# Mutations in a helical minibinder against a GrpB family protein

A leucine on a helix near the end of the target chain lay between two helices of the starting binder. The target was a GrpB family protein from Pseudomonadota, and the binder was an 83-residue, three-helix design.

Target sequence: MALTSKITPYNPTWPARFLADKPLIASAFGDELIAIQHIGSTSVPGLAAKPEIDVLIEVHDHCNASARDEVLMGLGYVRGSDLSEGHHFYRRNVDGIRTHKLHACARGHLAITQMLGFRDLLRCNASMRQQYEALKLQLESSNTGGMAEYLEKKSPFIIAALLHAGISIPG

Starting binder: QSARASARAFYKKISEVLQEYLEELRRRREDGELSEEEVEERRKSAIRIFAYYMKQYIRLLAARQSKDATEDSVDSFEALLKF

Structure prediction before any mutation:
Amino acid sequence: MALTSKITPYNPTWPARFLADKPLIASAFGDELIAIQHIGSTSVPGLAAKPEIDVLIEVHDHCNASARDEVLMGLGYVRGSDLSEGHHFYRRNVDGIRTHKLHACARGHLAITQMLGFRDLLRCNASMRQQYEALKLQLESSNTGGMAEYLEKKSPFIIAALLHAGISIPG
Amino acid sequence: QSARASARAFYKKISEVLQEYLEELRRRREDGELSEEEVEERRKSAIRIFAYYMKQYIRLLAARQSKDATEDSVDSFEALLKF
Repeated sequence: MALTSKITPYNPTWPARFLADKPLIASAFGDELIAIQHIGSTSVPGLAAKPEIDVLIEVHDHCNASARDEVLMGLGYVRGSDLSEGHHFYRRNVDGIRTHKLHACARGHLAITQMLGFRDLLRCNASMRQQYEALKLQLESSNTGGMAEYLEKKSPFIIAALLHAGISIPG
Repeated sequence: QSARASARAFYKKISEVLQEYLEELRRRREDGELSEEEVEERRKSAIRIFAYYMKQYIRLLAARQSKDATEDSVDSFEALLKF
């Protein structure tokens, strides 16, 4: 079965869904929690997106990951494979459909800057937002190469956007 | 078609983006818009971004070629270039 929804027009209730989820997600963390932020396409007003709530969780470290994973699992967030060192990934599915992705990243991880930087660019630049939307819709309608083709087509766009905006990736 | 061919094509594509950016940095330095320090800082950041995307693409290709690839492993790498 497919685990993804199709792209829909922007739904103004998406921020409220994130805000409702935030305190429940925060309950899985202790003093290591730095921030919980709405990221990805649903965090960008006016951007068509799959109706998936993406969440970035910044932590000081992952020392308490086992306890946190247990609480998150009880909330329906199942831990997947780590995306890179220090970047933990969780998903939530309802009836086989992806509804949420959580990204728990240790402070200083490149993904934090990338995800927030790209989100902020799309929030502030309507032309870039429209171009990105068109790219996503084109990929959804014509993508036969799976995730590799998806990354091949999206990565140059995202990289160029981050670079030309002057967004620094900490060393 | 092959993983090596795919990796080379991806490298070429994002290298073109990087080269265009580095040329823009040089122009802005020559025009006085950026200092030498600002150019060097942006150049280092660009190289880190390039390396990050190249690394994640190679990891995705490796995961897709595994005979034991699972929905979880593919799904996790689907998130790598998220928004």

All structures and binding effects described here were computed, and none was measured in a laboratory. Each mutant was made from, and compared with, the best design so far, called the incumbent. Mutations always refer to the binder; residues in three-letter form, such as that leucine, Leu163, belong to the target unless assigned to the binder.

## Helices 1 and 2 along the target's C-terminal helix

The mutant combining phenylalanine 10 to leucine with alanine 46 to threonine, set against the starting design, was predicted to bind far more weakly. The phenylalanine had rested on Glu152 and Ser155, while the alanine only grazed Leu163. No reliable bound structure emerged, and neither mutation could be singled out.

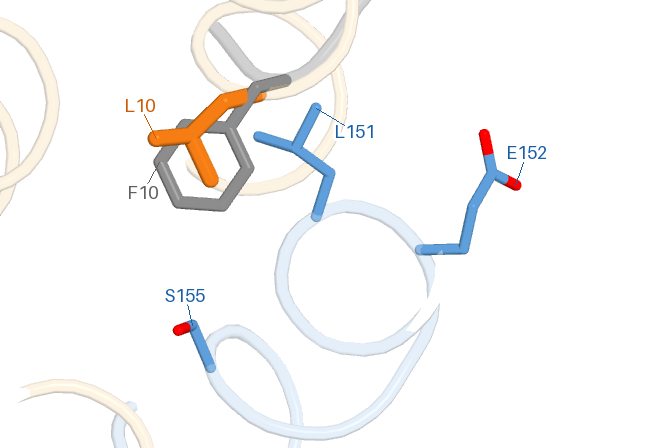
Phenylalanine 10 to leucine near Leu151, Glu152 and Ser155, with the old side chain gray, the new one orange and target residues blue. Only one of the repeated predictions is pictured each time, with dashes for its possible hydrogen bonds; the text follows the consensus of the predictions, so the two can differ.

With tyrosine 57 to arginine, predicted binding weakened. The tyrosine had lain against Leu151 and hydrogen-bonded to Glu152. Arginine formed a salt bridge with Glu152 but left Leu151, and the binder's Val17 and Tyr53 lost Pro156 and Gln114, respectively. The charge pair apparently did not offset the wider disturbance.

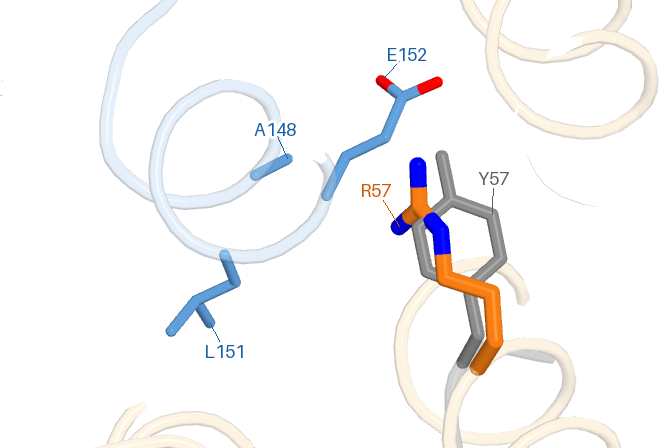
Tyrosine 57 to arginine, with Ala148, Leu151 and Glu152.

Alanine 46 to glutamate fell far below the incumbent in predicted binding and gave no dependable pose. The alanine's marginal contact with Leu163 had understated the position's importance: there was probably little room beside that leucine for a larger, charged side chain.

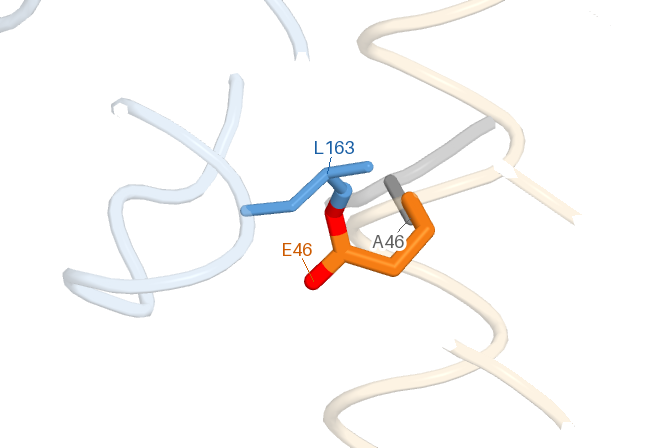
Alanine 46 to glutamate, with Leu163.

The mutant carrying valine 17 to arginine, arginine 48 to lysine and aspartate 75 to asparagine was a much weaker predicted binder, also without a credible pose. The valine had covered Pro156, Ile159 and Ala160, the arginine had hydrogen-bonded to the Ile169 backbone, and the aspartate had paired with Arg91 and Arg98. Placing a charge on that nonpolar patch was one plausible cause among several.

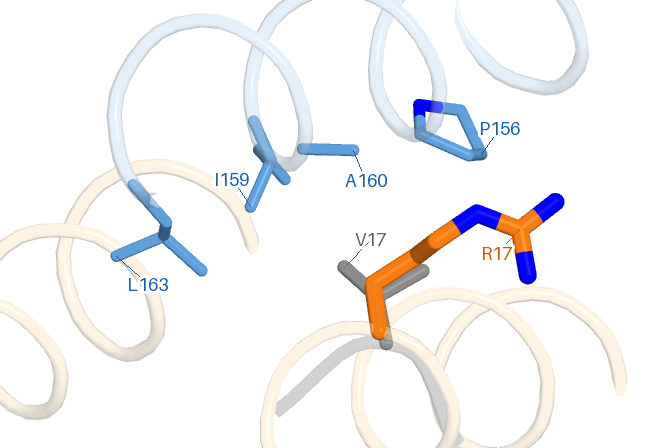
Valine 17 to arginine, with Pro156, Ile159, Ala160 and Leu163.

## The rim and the aromatic positions

As for glutamate 71 to proline, predicted binding stayed about where it was. A faint contact with Leu3 gave way to packing against Met1, a peripheral exchange that seemed to matter little. The starting design remained the incumbent.

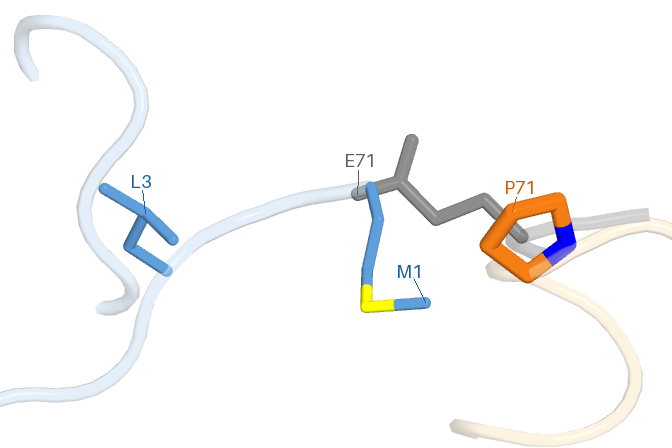
Glutamate 71 to proline, with Met1 and Leu3.

The computed verdict on phenylalanine 10 to tyrosine with phenylalanine 77 to tyrosine was improved binding, and both were carried forward. At position 10, the ring stayed against Glu152 and gained a hydrogen bond to Ser155; position 77 still only brushed Leu83. The hydrogen bond offered a likely explanation, although neither mutation was tested alone.

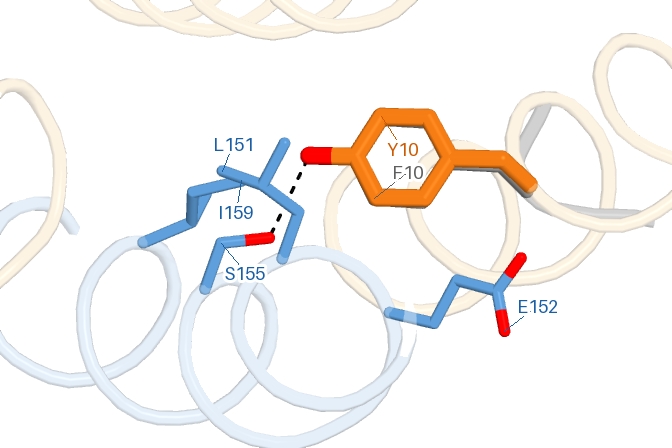
Phenylalanine 10 to tyrosine, with Leu151, Glu152, Ser155 and Ile159.

The tyrosine 53 to tryptophan mutant, set against the new incumbent, was a stronger predicted binder and replaced it. The tyrosine had contacted Gln114, Ser155 and Ile159. Tryptophan hydrogen-bonded to Gln114, retained the other two and reached Leu151 and Ile158. Its larger ring probably filled this mostly nonpolar pocket better while still supplying a hydrogen-bond donor.

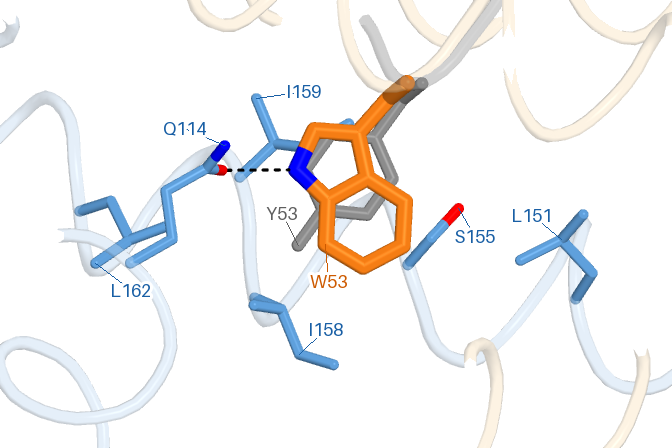
Tyrosine 53 to tryptophan, with Gln114, Leu151, Ser155, Ile158, Ile159 and Leu162.

## Contacts of helices 2 and 3

With aspartate 72 to glutamate and leucine 81 to glutamate, modelled binding held steady, and neither was kept. Position 72 gave up its salt bridge to Arg91 and its hydrogen bond to the Ser81 backbone. Position 81 traded Leu151 for a salt bridge to Lys50 and a hydrogen bond to Tyr150. Gains and losses may have cancelled.

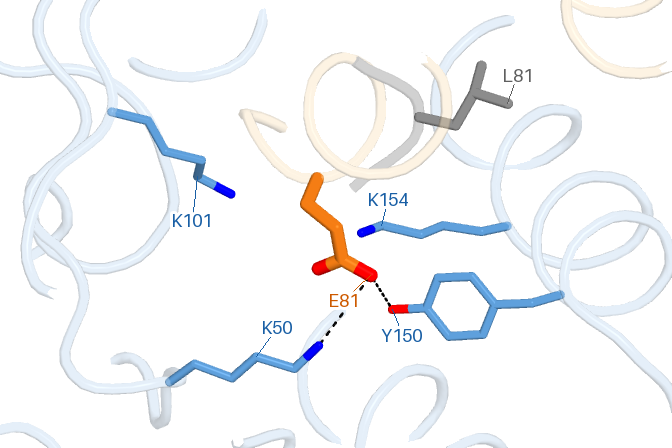
Leucine 81 to glutamate, with Lys50, Lys101, Tyr150 and Lys154, and the old binder laid onto the new pose.

Tyrosine 57 to alanine with glutamate 78 to methionine roughly matched the incumbent in the prediction and was not adopted. The alanine lost Ala148 and the Glu152 hydrogen bond, and the methionine did not maintain contact with Met147. The binder's Leu61 and Arg64 picked up Leu151 and Met147, respectively, perhaps compensating. The ring at position 57 thus appeared dispensable in this setting.

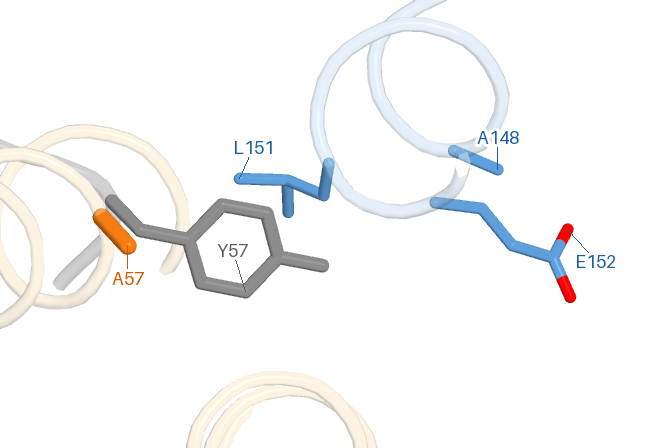
Tyrosine 57 to alanine, with Ala148, Leu151 and Glu152.

The mutant with tyrosine 21 to methionine, isoleucine 49 to threonine and tyrosine 52 to valine was a far weaker predicted binder than the incumbent. Methionine kept Leu163 and His164 but lost the hydrogen bond to the Leu163 backbone. Threonine no longer reached Ile169, and valine withdrew from Leu110 and Gln114. The binder's Trp53 also lost its bond to Gln114, suggesting that the smaller side chains together loosened the interface.

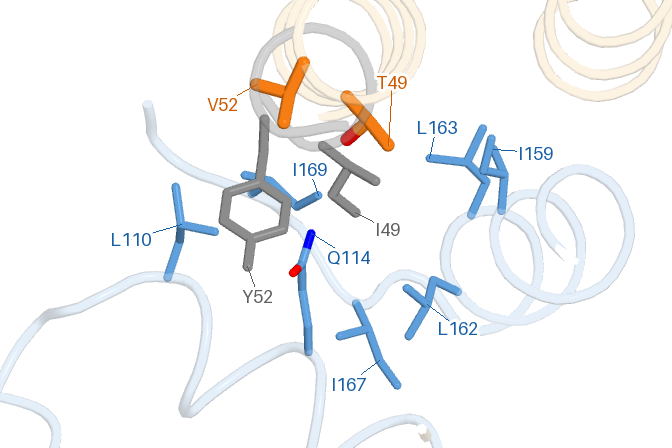
Isoleucine 49 to threonine and tyrosine 52 to valine, with Leu110, Gln114, Ile159, Leu162, Leu163, Ile167 and Ile169.

For serine 76 to tyrosine, computed binding was essentially unchanged, and the incumbent stood. The serine had hydrogen-bonded to the Ser81 backbone and touched Phe89, whereas the tyrosine leaned on Leu83. The binder's Asp72 and Asp75 made new contacts with Ser81 and Phe89, respectively, which suggested an adaptable surface.

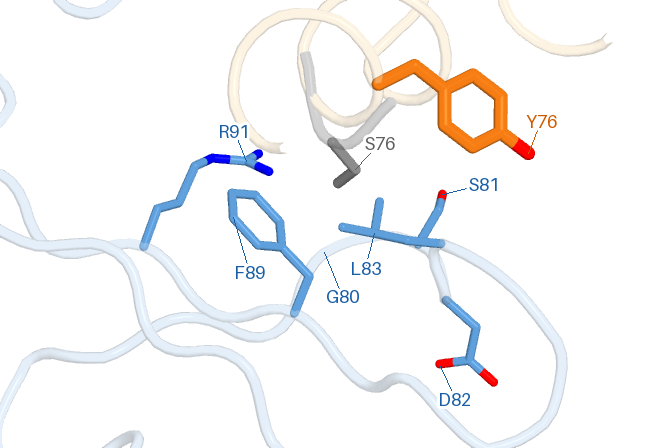
Serine 76 to tyrosine, with Gly80, Ser81, Asp82, Leu83, Phe89 and Arg91.

## Around Leu163 and the binder's tail

The predicted verdict on tyrosine 21 to tryptophan, alanine 46 to valine and arginine 64 to methionine was greatly reduced binding. Valine now pressed on Leu163 and methionine on Met147, but tryptophan lacked the tyrosine's hydrogen bond to the Leu163 backbone. The binder's Ile49 lost Leu163, and its Arg48 lost packing against Ile169 and Pro170. Crowding around Leu163 was a reasonable, though unisolated, explanation.

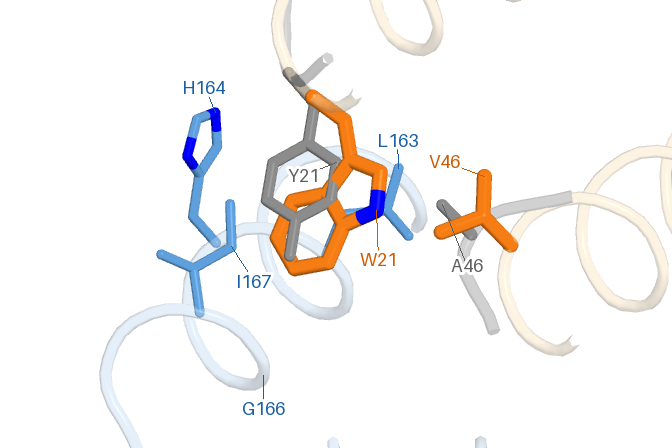
Tyrosine 21 to tryptophan and alanine 46 to valine, with Leu163, His164, Gly166 and Ile167.

The mutant combining lysine 13 to arginine, alanine 46 to glycine and leucine 81 to aspartate was a stronger predicted binder and became the incumbent. Position 13 stayed on Pro156, and position 46 still barely met Leu163. The aspartate kept the leucine's contact with Leu151, added Met147 and formed salt bridges with Lys50, Lys101 and Lys154, despite the like charge of nearby Glu52. An acid among these lysines was the most visible advantage, but the credit could not be divided.

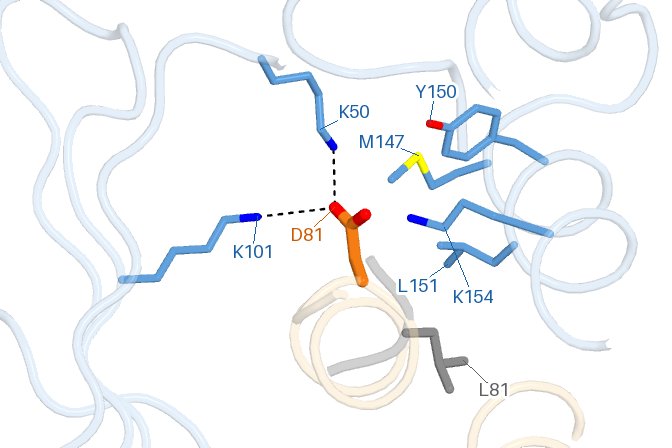
Leucine 81 to aspartate, with Lys50, Lys101, Met147, Tyr150, Leu151 and Lys154.

## Helix 3, the tail and their neighbors

With glutamate 78 to aspartate, predicted binding held level, and the glutamate was retained. In this incumbent it lay against Leu83 and Phe89 and paired with Arg98 and Lys101. The shorter acid lost Leu83 but preserved the salt bridges, so chain length seemed to matter little.

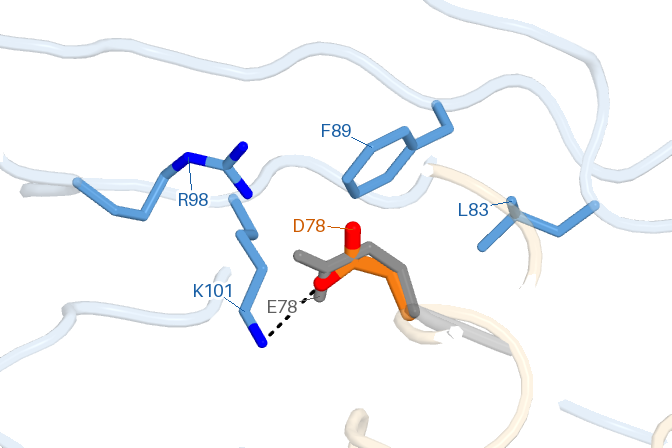
Glutamate 78 to aspartate, with Leu83, Phe89, Arg98 and Lys101.

Lysine 82 to serine was about even with the incumbent in modelled binding and was set aside. The lysine had stretched across His87, His103 and Met115, whereas serine hydrogen-bonded to Asp54 and His103. These polar contacts may have balanced the lost packing.

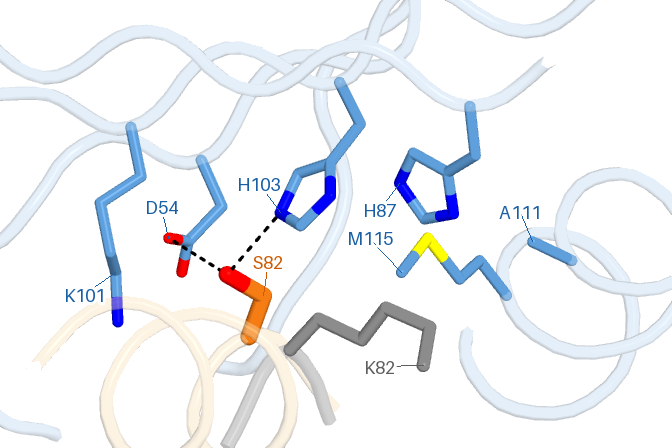
Lysine 82 to serine, with Asp54, His87, Lys101, His103, Ala111 and Met115.

The mutant bearing tyrosine 57 to glutamate, aspartate 75 to glutamate and glutamate 78 to tyrosine was a much weaker predicted binder. Position 57 now faced Glu152 with a like charge in place of a hydrogen bond. Position 75 left Ser81 and Phe89 and switched its salt bridge from Arg91 to Arg98, while position 78 forfeited its pairing with Arg98 and Lys101. Poorer charge matching probably contributed, and distant hydrogen bonds to the Ile169 backbone also disappeared.

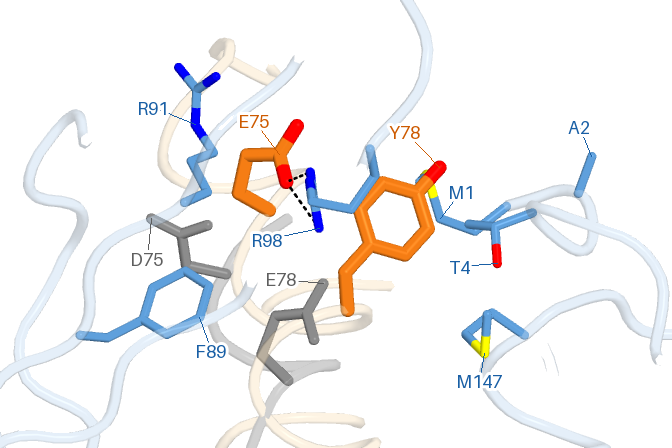
Glutamate 78 to tyrosine and aspartate 75 to glutamate, with Met1, Ala2, Thr4, Phe89, Arg91, Arg98 and Met147.

Under arginine 48 to methionine, glutamate 71 to tryptophan and phenylalanine 83 to leucine, predicted binding got worse. Methionine could not reproduce the hydrogen bond to the Ile169 backbone and lost Pro170 and Gly171. Tryptophan exchanged a salt bridge with Arg91 for packing on Met1 and Leu3. Leucine stayed against Met115, Phe118 and Ile158 but lost Gln114. Any of these losses could have been responsible.

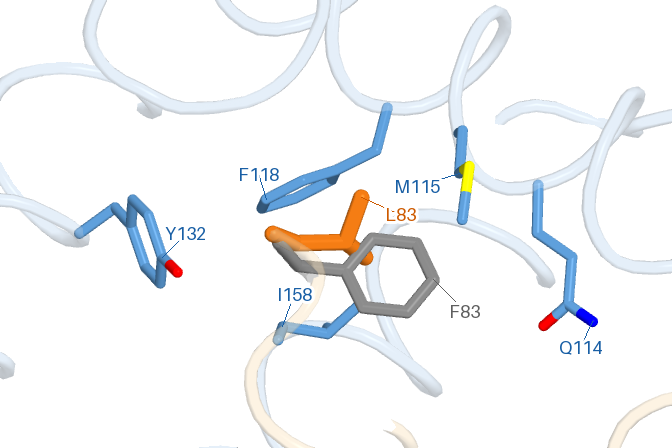
Phenylalanine 83 to leucine, with Gln114, Met115, Phe118, Tyr132 and Ile158.

The computed verdict on tyrosine 52 to phenylalanine with aspartate 81 to glutamate was reduced binding. Phenylalanine kept Leu110 and Gln114 and added Ala111. Glutamate still paired with Lys50 and Lys101 but lost Lys154, Met147 and Leu151. The longer acid may have fitted less well, consistent with the earlier glutamate here bringing no gain, although it was never tested alone.

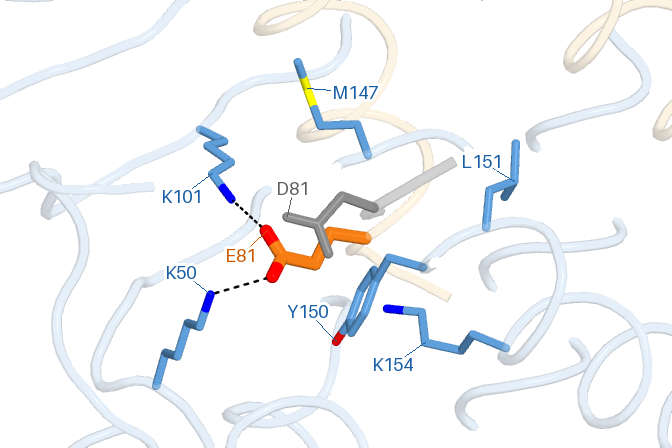
Aspartate 81 to glutamate, with Lys50, Lys101, Met147, Tyr150, Leu151 and Lys154.

## The complete interface

The best design carried phenylalanine 10 to tyrosine, lysine 13 to arginine, alanine 46 to glycine, tyrosine 53 to tryptophan, phenylalanine 77 to tyrosine and leucine 81 to aspartate. It was predicted to bind far better than the starting design, with a confidently modelled interface.

Final binder: QSARASARAYYKRISEVLQEYLEELRRRREDGELSEEEVEERRKSGIRIFAYWMKQYIRLLAARQSKDATEDSVDSYEALDKF

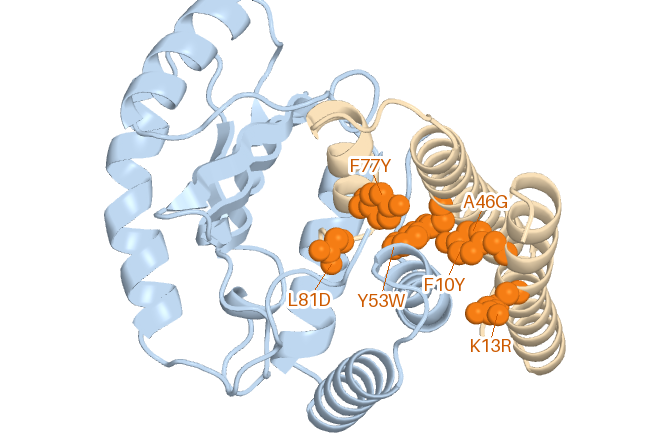
The whole final complex, with the target pale blue, the binder pale orange and side chains that differ from the start as orange spheres.

## What the target favored

The predictions favored a nonpolar core edged with hydrogen bonds. The clearest single gain was tryptophan at binder position 53, reaching Gln114, Ile158 and Ile159. Support for most other positions came from combined mutations. It pointed to tyrosines at 10 and 21 for bonds to Ser155 and the Leu163 backbone, nonpolar side chains at 17 and 49, a ring at 52, and arginine at 48 to hold the target's tail. Position 46 was best left as glycine or alanine.

At the other end, the predictions favored aspartate at 81 among Lys50, Lys101 and Lys154, acids at 75 and 78 facing Arg91, Arg98 and Lys101, and phenylalanine at 83 against Met115 and Phe118. Positions 71, 76 and 82 each tolerated a substitution. The changes to avoid were bulk or charge at 46, either charge at 57, and combinations that stripped packing and backbone hydrogen bonds from around Leu163 and Ile169.